The target is the ribosomal silencing factor RsfS from a Nitrospinota bacterium.

Target sequence: MKKDFTPDQKKQIYACYHALMDKKAEEVLVLDLRGISSVADFFVICHGGSQRQVQAISDNVEQAFRSGGVKDYRVEGRETGTWVLMDFHDIVVHVFYHTARAFYALENLWSDARTLEGREIQAWG

Starting minibinder sequence: MLLKLIEFFSKVPTEEEEPFLYLMTRTYYNMDPEDDEKYFNFFKGIVSPAAKERGLKEELEKATGN

In silico complex, binder last:
């Protein structure tokens, strides 16, 4: 229920969201896990319509976090483009091929988490 | 509970399942211990059908104490 964001959180989330939209990621979901889970502060979940698009989205997101100074992050699944997981420490980004998103249904694990609206995020820019 | 599921899954690795194994592992090491069963049940629901398809359902049940 807490909606306050630090300047650094706003900057990182905005940059991530912009990178996703730039590559036309679909059904972008930004989950605020603070106070609900100690696994991460935020999960970002989206999908693409092809494995190549998933890779392109993922590359753009990675570049955005790297440009923001994030180091020593992990990227899993980049080569296949079925599910790319990018662990930026406080923020974990999941870019799925659309059928894999439906299969794993990751958002159900934290269905009690609040989601951030895109227009709210874009206002941080 | 979740640790045993992770150990089971790590013996049957494929490249397409690397994000899944990574996520389970990260979840285990960062979660509140009281949430172990919640995460175990969620992830087992994904692993169990895959194990059955590969003929490994009995191994899964043994490994997780089912």
């Amino acid at each position: 229920m807490k909606k306050d964001f630090t300047p650094d959180q706003k900057k990182q989330i905005y940059a991530c969201y912009h990178a996703l939209m730039d590559k036309k990621a679909e059904e972008v979901l930004v989950l605020d896990l603070r106070g609900i889970s100690s696994v991460a502060d935020f999960f970002v979940i989206c999908h693409g319509g092809s494995q190549r698009q998933v890779q392109a989205i993922s590359d753009n997101v990675e570049q955005a976090f790297r440009s923001g100074g994030v180091k020593d992050y992990r990227v899993e699944g980049r080569e296949t483009g079925t599910w790319v997981l990018m662990d930026f420490h406080d923020i974990v980004v999941h870019v799925f091929y659309h059928t894999a998103r439906a299969f794993y249904a990751l958002e159900n694990l934290w269905s009690d988490a609040r989601t951030l609206e895109g227009r709210e995020i874009q206002a941080w820019g | 509970m979740l640790l045993k599921l992770i150990e089971f899954f790590s013996k049957v690795p494929t490249e397409e399942e690397e994000p899944f194994l990574y996520l389970m592992t990260r979840t285990y090491y960062n979660m509140d211990p009281e949430d172990d069963e919640k995460y175990f049940n969620f992830f087992k629901g994904i692993v169990s059908p895959a194990a059955k398809e590969r003929g490994l359902k009995e191994e899964l049940e043994k490994a997780t104490g089912n």

Every structure and outcome here comes from computational prediction, and none has been measured.

The first candidate carries F42->I in helix 3 of the binder, and its predicted binding trails that of the parent, the best design so far. F42 rests against target L106 and L109, whereas isoleucine trades L106 for W110. Contacts also shift elsewhere, but the shorter, branched side chain probably fills this hydrophobic patch less well. F42 stays.

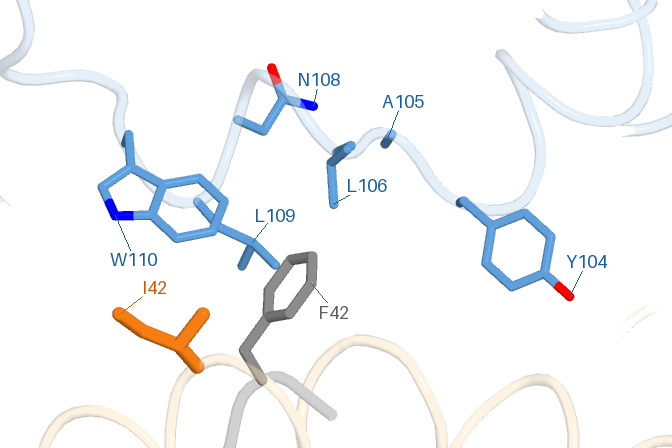
F42->I near target L106, L109 and W110, with the old side chain gray, the new one orange and target residues blue. The close-ups each come from a single predicted structure, whose polar contacts are dashed; the text counts only contacts that most of the models share.

Together, Y39->V and I46->M presumably make the binder far inferior to the parent. Y39 hydrogen-bonds to target S37 and W110 and lies against V39, L109 and W110, while valine finds no lasting partner. At binder position 46, methionine keeps target Y104 but loses F103. Emptying the tyrosine's site looks like the larger cost, though the effects cannot be separated. Neither substitution is kept.

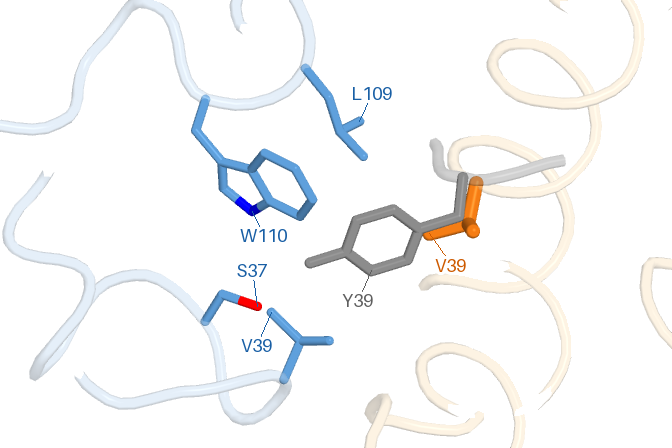
Y39->V beside target S37, V39, L109 and W110.

With F42->L, the computed affinity comes out behind the parent's. Leucine touches target L109 but misses L106, just as isoleucine does. Hydrophobic character alone therefore seems insufficient, and the reach of the aromatic ring may be what counts. The parent stands.

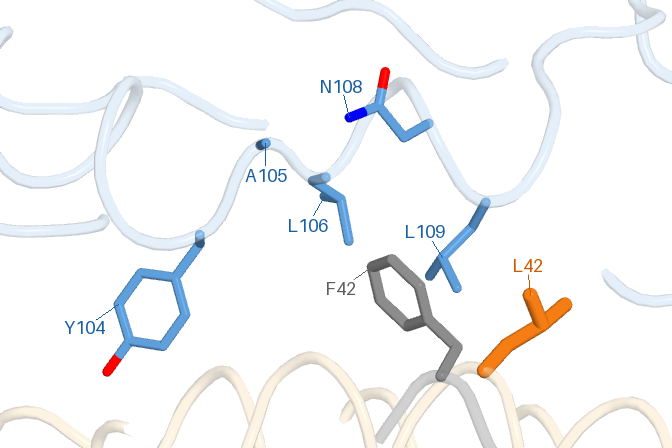
F42->L near target L106 and L109.

For L23->I with D32->E, the predicted change in binding is a decrease. In helix 2, I23 retains target W83, L85 and H94 but gives up F43 and L106. In the binder's loop, E32 keeps a hydrogen bond to target S38, but the backbone bonds from binder positions 30 and 32 to that serine disappear. Either substitution could be responsible, and both are dropped.

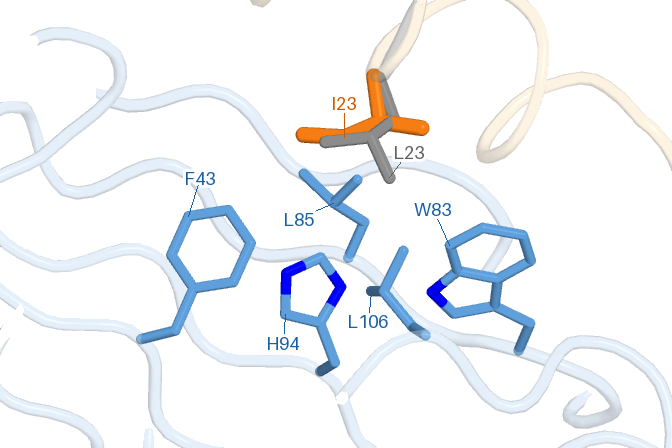
L23->I among target F43, W83, L85, H94 and L106.

With R26->Q in helix 2, the modelled strength of binding shrinks. R26 forms a salt bridge with target D87, hydrogen-bonds to the backbone of V39 and H89, and touches V92. Glutamine, shorter and uncharged, only grazes D87. Losing this polar network is the likely cost, and arginine remains.

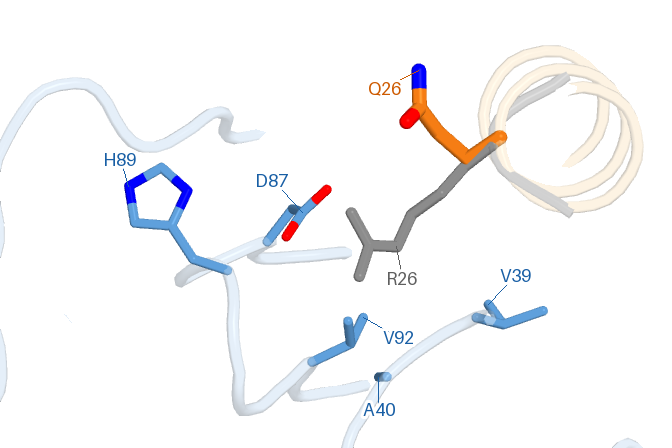
R26->Q near target V39, D87, H89 and V92.

The candidate combining D32->Y and Y39->D is expected to lose much of its affinity. It cannot be placed reliably on the target, so its contacts are unknown. In the parent, D32 hydrogen-bonds to target S38, and Y39 covers target V39, L109 and W110. A carboxylate would plausibly suit that hydrophobic surface poorly, but the loop substitution may also contribute. Both are discarded.

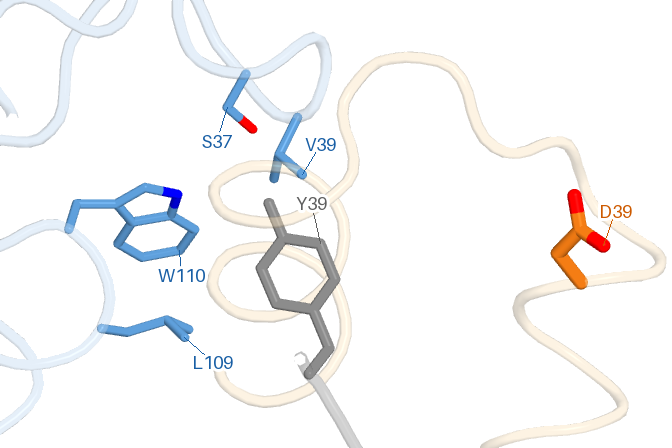
Y39->D laid onto the parent's pose, beside target S37, V39, L109 and W110.

Predicted binding by the N30->L candidate surpasses that of the parent. This helix 2 residue bonds to target S38 through its backbone, so the bond survives the exchange. Both side chains touch target V39, and leucine is probably the better match for that nonpolar neighbour. The gain comes despite losses elsewhere, including hydrogen bonds from binder D32 to target S38 and from binder Y39 to target W110. This candidate becomes the parent.

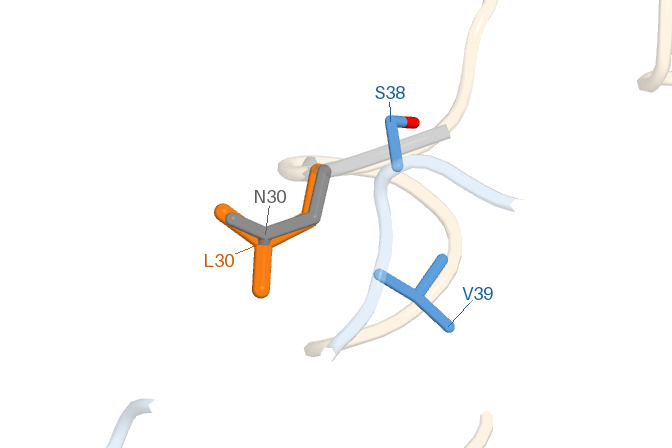
N30->L beside target S38 and V39.

Y22->D with K38->A presumably leaves the binder far inferior to its new parent, and no trustworthy bound arrangement emerges. In the parent, Y22 spreads across target R74, E76, L85 and D87 and hydrogen-bonds to D87, while K38 leans on target L109. Aspartate would remove the ring and bring a negative charge near acidic residues, a plausible penalty, although the alanine's share is unknown. Neither is retained.

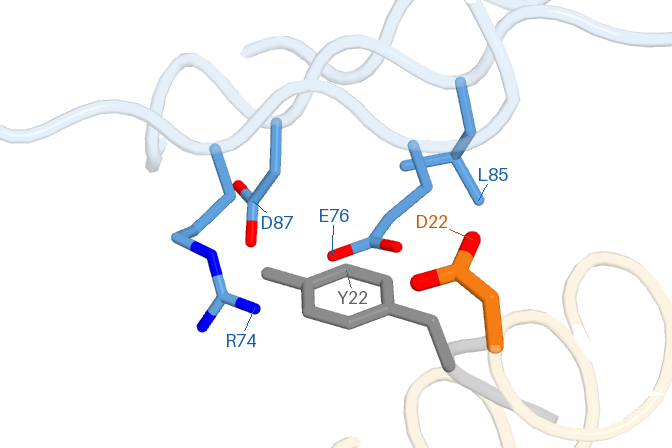
Y22->D laid onto the parent's pose, near target R74, E76, L85 and D87.

The computed affinity of the R26->K candidate falls behind the parent's. Lysine preserves the salt bridge to target D87 and touches V39, but lacks the hydrogen bonds to the backbone of V39 and H89. Charge is apparently only part of the job, since arginine's broad guanidinium group can also donate bonds in several directions. R26 stays.

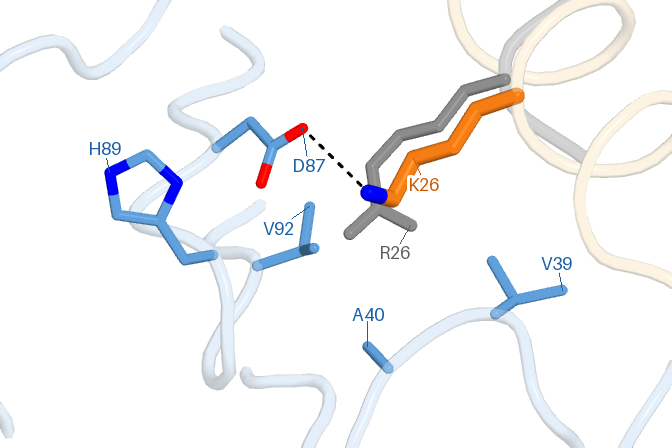
R26->K near target V39, D87 and H89.

For E18->Q in helix 2, the prediction is an increase in binding. E18 sits close to the similarly charged target E76, whereas neutral glutamine merely brushes it. Relief of repulsion is the simplest reading, although binder E16 also gains contact with target T80, and binder L23 with target F43. Q18 joins L30 in the parent.

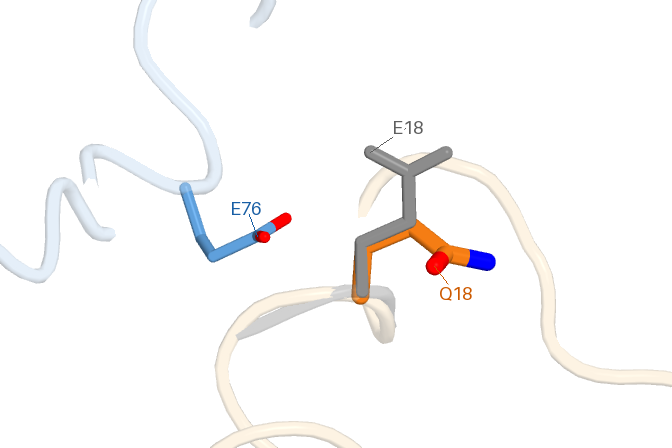
E18->Q beside target E76.

When R26->K is made in this updated parent, the modelled strength of binding shrinks sharply. Again the salt bridge to target D87 survives, while the bonds to the backbone of V39 and H89 vanish. The contacts do not explain why the penalty is larger this time. Lysine is not adopted.

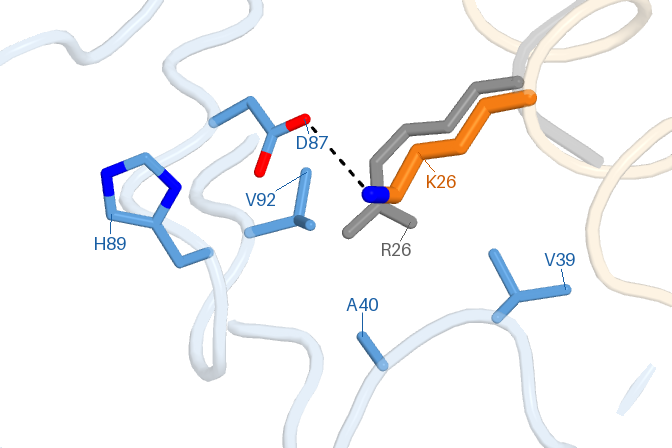
R26->K with target V39, A40, D87, H89 and V92.

The candidate with Y39->M and A50->I, both in helix 3, is expected to gain a great deal of affinity. Methionine gives up the tyrosine's hydrogen bond to target S37 but still lies against L109 and W110. I50 reaches target F103, where alanine has no steady contact. The pair seems to preserve one hydrophobic patch while extending another, but neither substitution can be credited alone. Both pass into the parent.

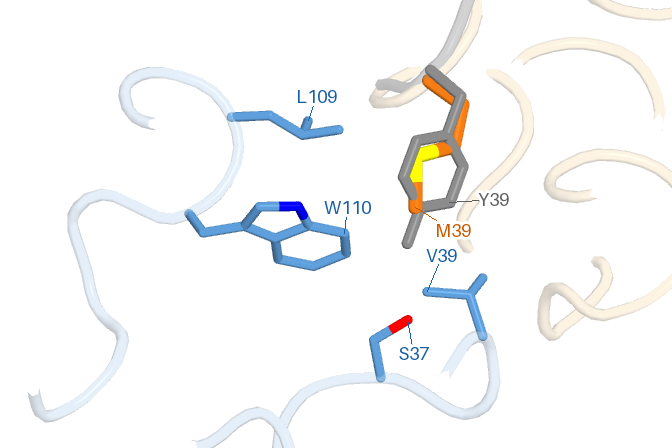
Y39->M beside target S37, V39, L109 and W110.

With P19->T and Y22->R in helix 2, predicted binding trails that of the parent. T19 loses target G77 but adds a hydrogen bond to the backbone of W83. R22 forms a salt bridge with target E76, yet sits near the positive R74 and loses the tyrosine's contacts with L85 and D87. The new polar bonds apparently fail to repay these costs, and the pair is dropped.

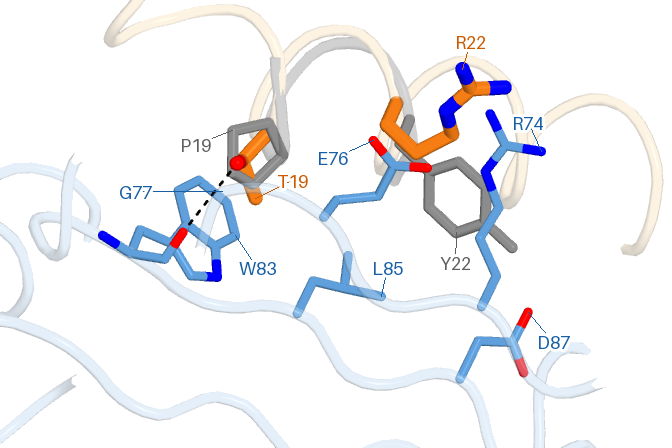
P19->T and Y22->R near target R74, E76, W83, L85 and D87.

R26->L presumably makes the binder inferior to the parent. Leucine touches target V39 but can supply neither the salt bridge to D87 nor the bonds to the target backbone. A nonpolar contact seems a poor exchange for these, so the parent is unchanged.

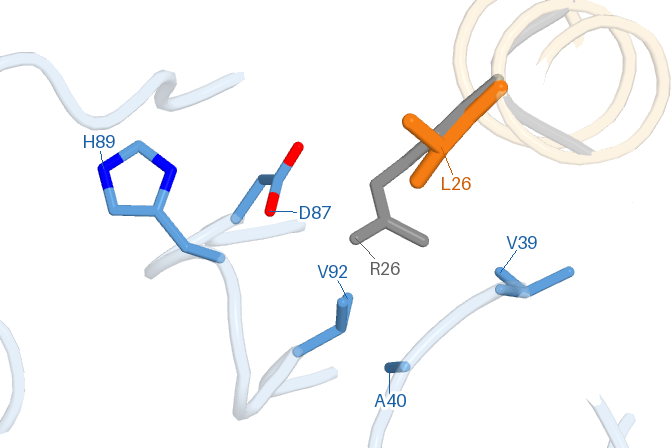
R26->L near target V39, D87 and H89.

The computed affinity of the R26->F candidate also comes out behind. The ring meets target V39, D87 and V92 but makes none of arginine's polar bonds, which suggests that filling the space is not enough. R26 is retained.

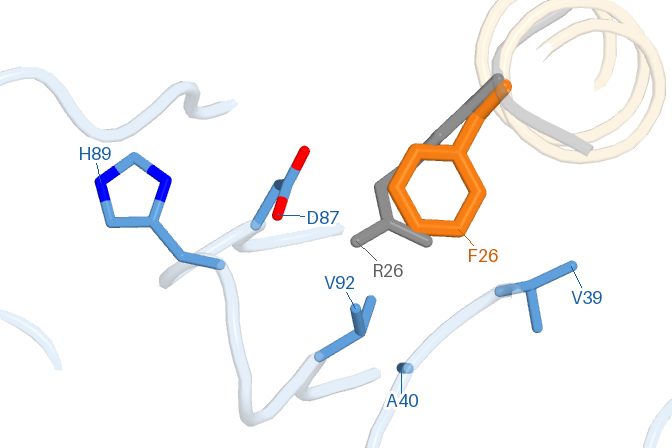
R26->F near target V39, D87 and V92.

For E15->K in helix 2, the prediction is essentially no change in binding. Both side chains rest on target T80, an uncharged residue, which may explain why reversing the charge matters so little. The parent keeps E15.

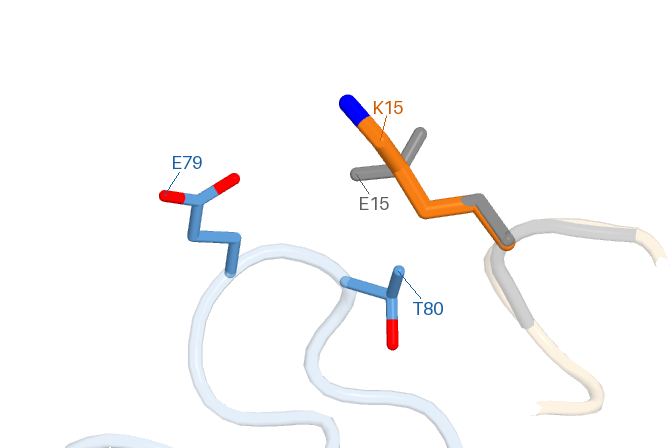
E15->K beside target E79 and T80.

With L23->I alone, the modelled strength of binding persists. Isoleucine again holds target W83, L85 and H94 while losing F43 and L106. This hints that D32->E drives the decline of the earlier pair, though the parent has since changed. L23 stays.

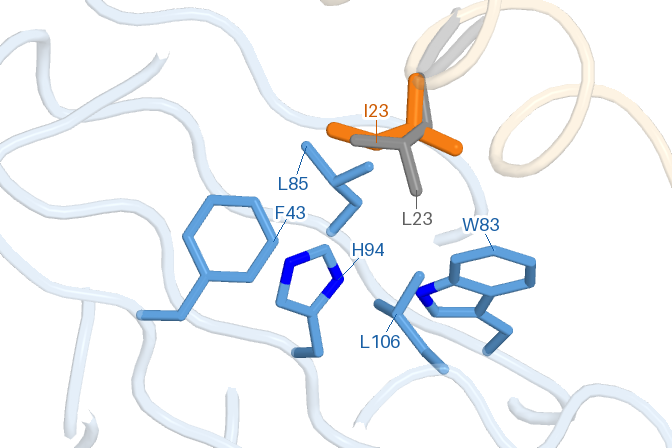
L23->I surrounded by target F43, W83, L85, H94 and L106.

The I46->V candidate is expected to keep about the parent's affinity. Valine is smaller but still reaches target F103 and Y104 from helix 3, so the extra carbon appears dispensable. The substitution is not carried forward.

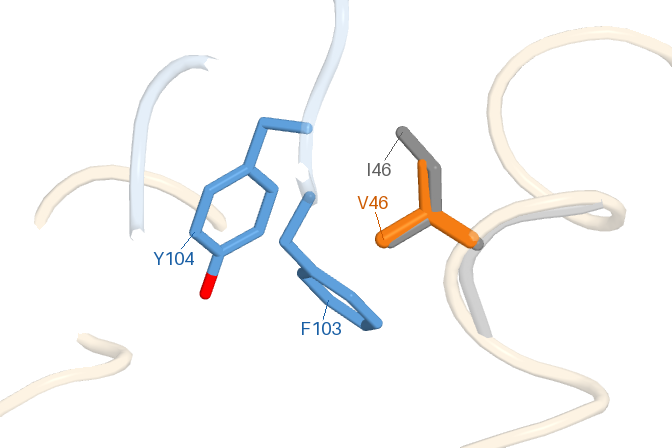
I46->V beside target F103 and Y104.

The best design overall carries E18->Q, N30->L, Y39->M and A50->I, and is predicted to bind far better than the starting one.

Final sequence: MLLKLIEFFSKVPTEEEQPFLYLMTRTYYLMDPEDDEKMFNFFKGIVSPIAKERGLKEELEKATGN

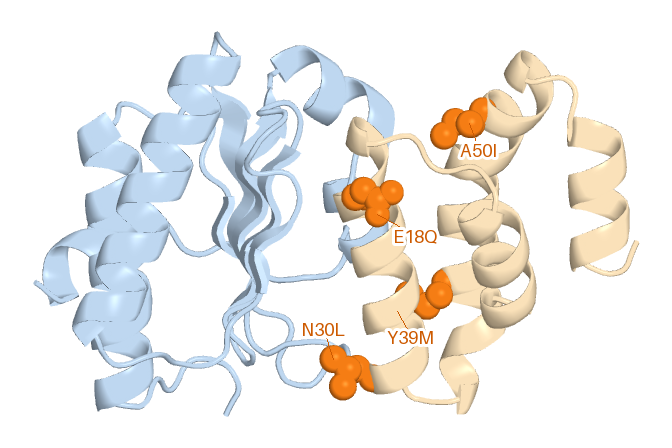
The final complex, with the target pale blue, the binder pale orange and side chains that differ from the start as orange spheres.

Against RsfS, the predictions favor a polar anchor set among hydrophobic contacts. The anchor is binder R26, which engages target D87 and the nearby backbone, and which glutamine, lysine, leucine and phenylalanine all fail to match. Elsewhere on helix 2, they favor neutral glutamine at 18 near target E76, leucine or isoleucine at 23 against target W83, L85 and H94, and leucine at 30 beside target V39. Binder Y22 and the loop's backbone bond to target S38 also look worth keeping, though positions 22 and 32 are changed only alongside other substitutions.

On helix 3, the predictions favor phenylalanine at 42 to span target L106 and L109, and isoleucine or valine at 46 against target F103 and Y104. Methionine at 39, reaching target L109 and W110, does well in combination with isoleucine at 50 on target F103. They argue against a negative charge near target E76, giving up arginine's backbone bonds at 26, smaller aliphatic residues at 42 and, judging from paired substitutions, a short or acidic side chain at 39.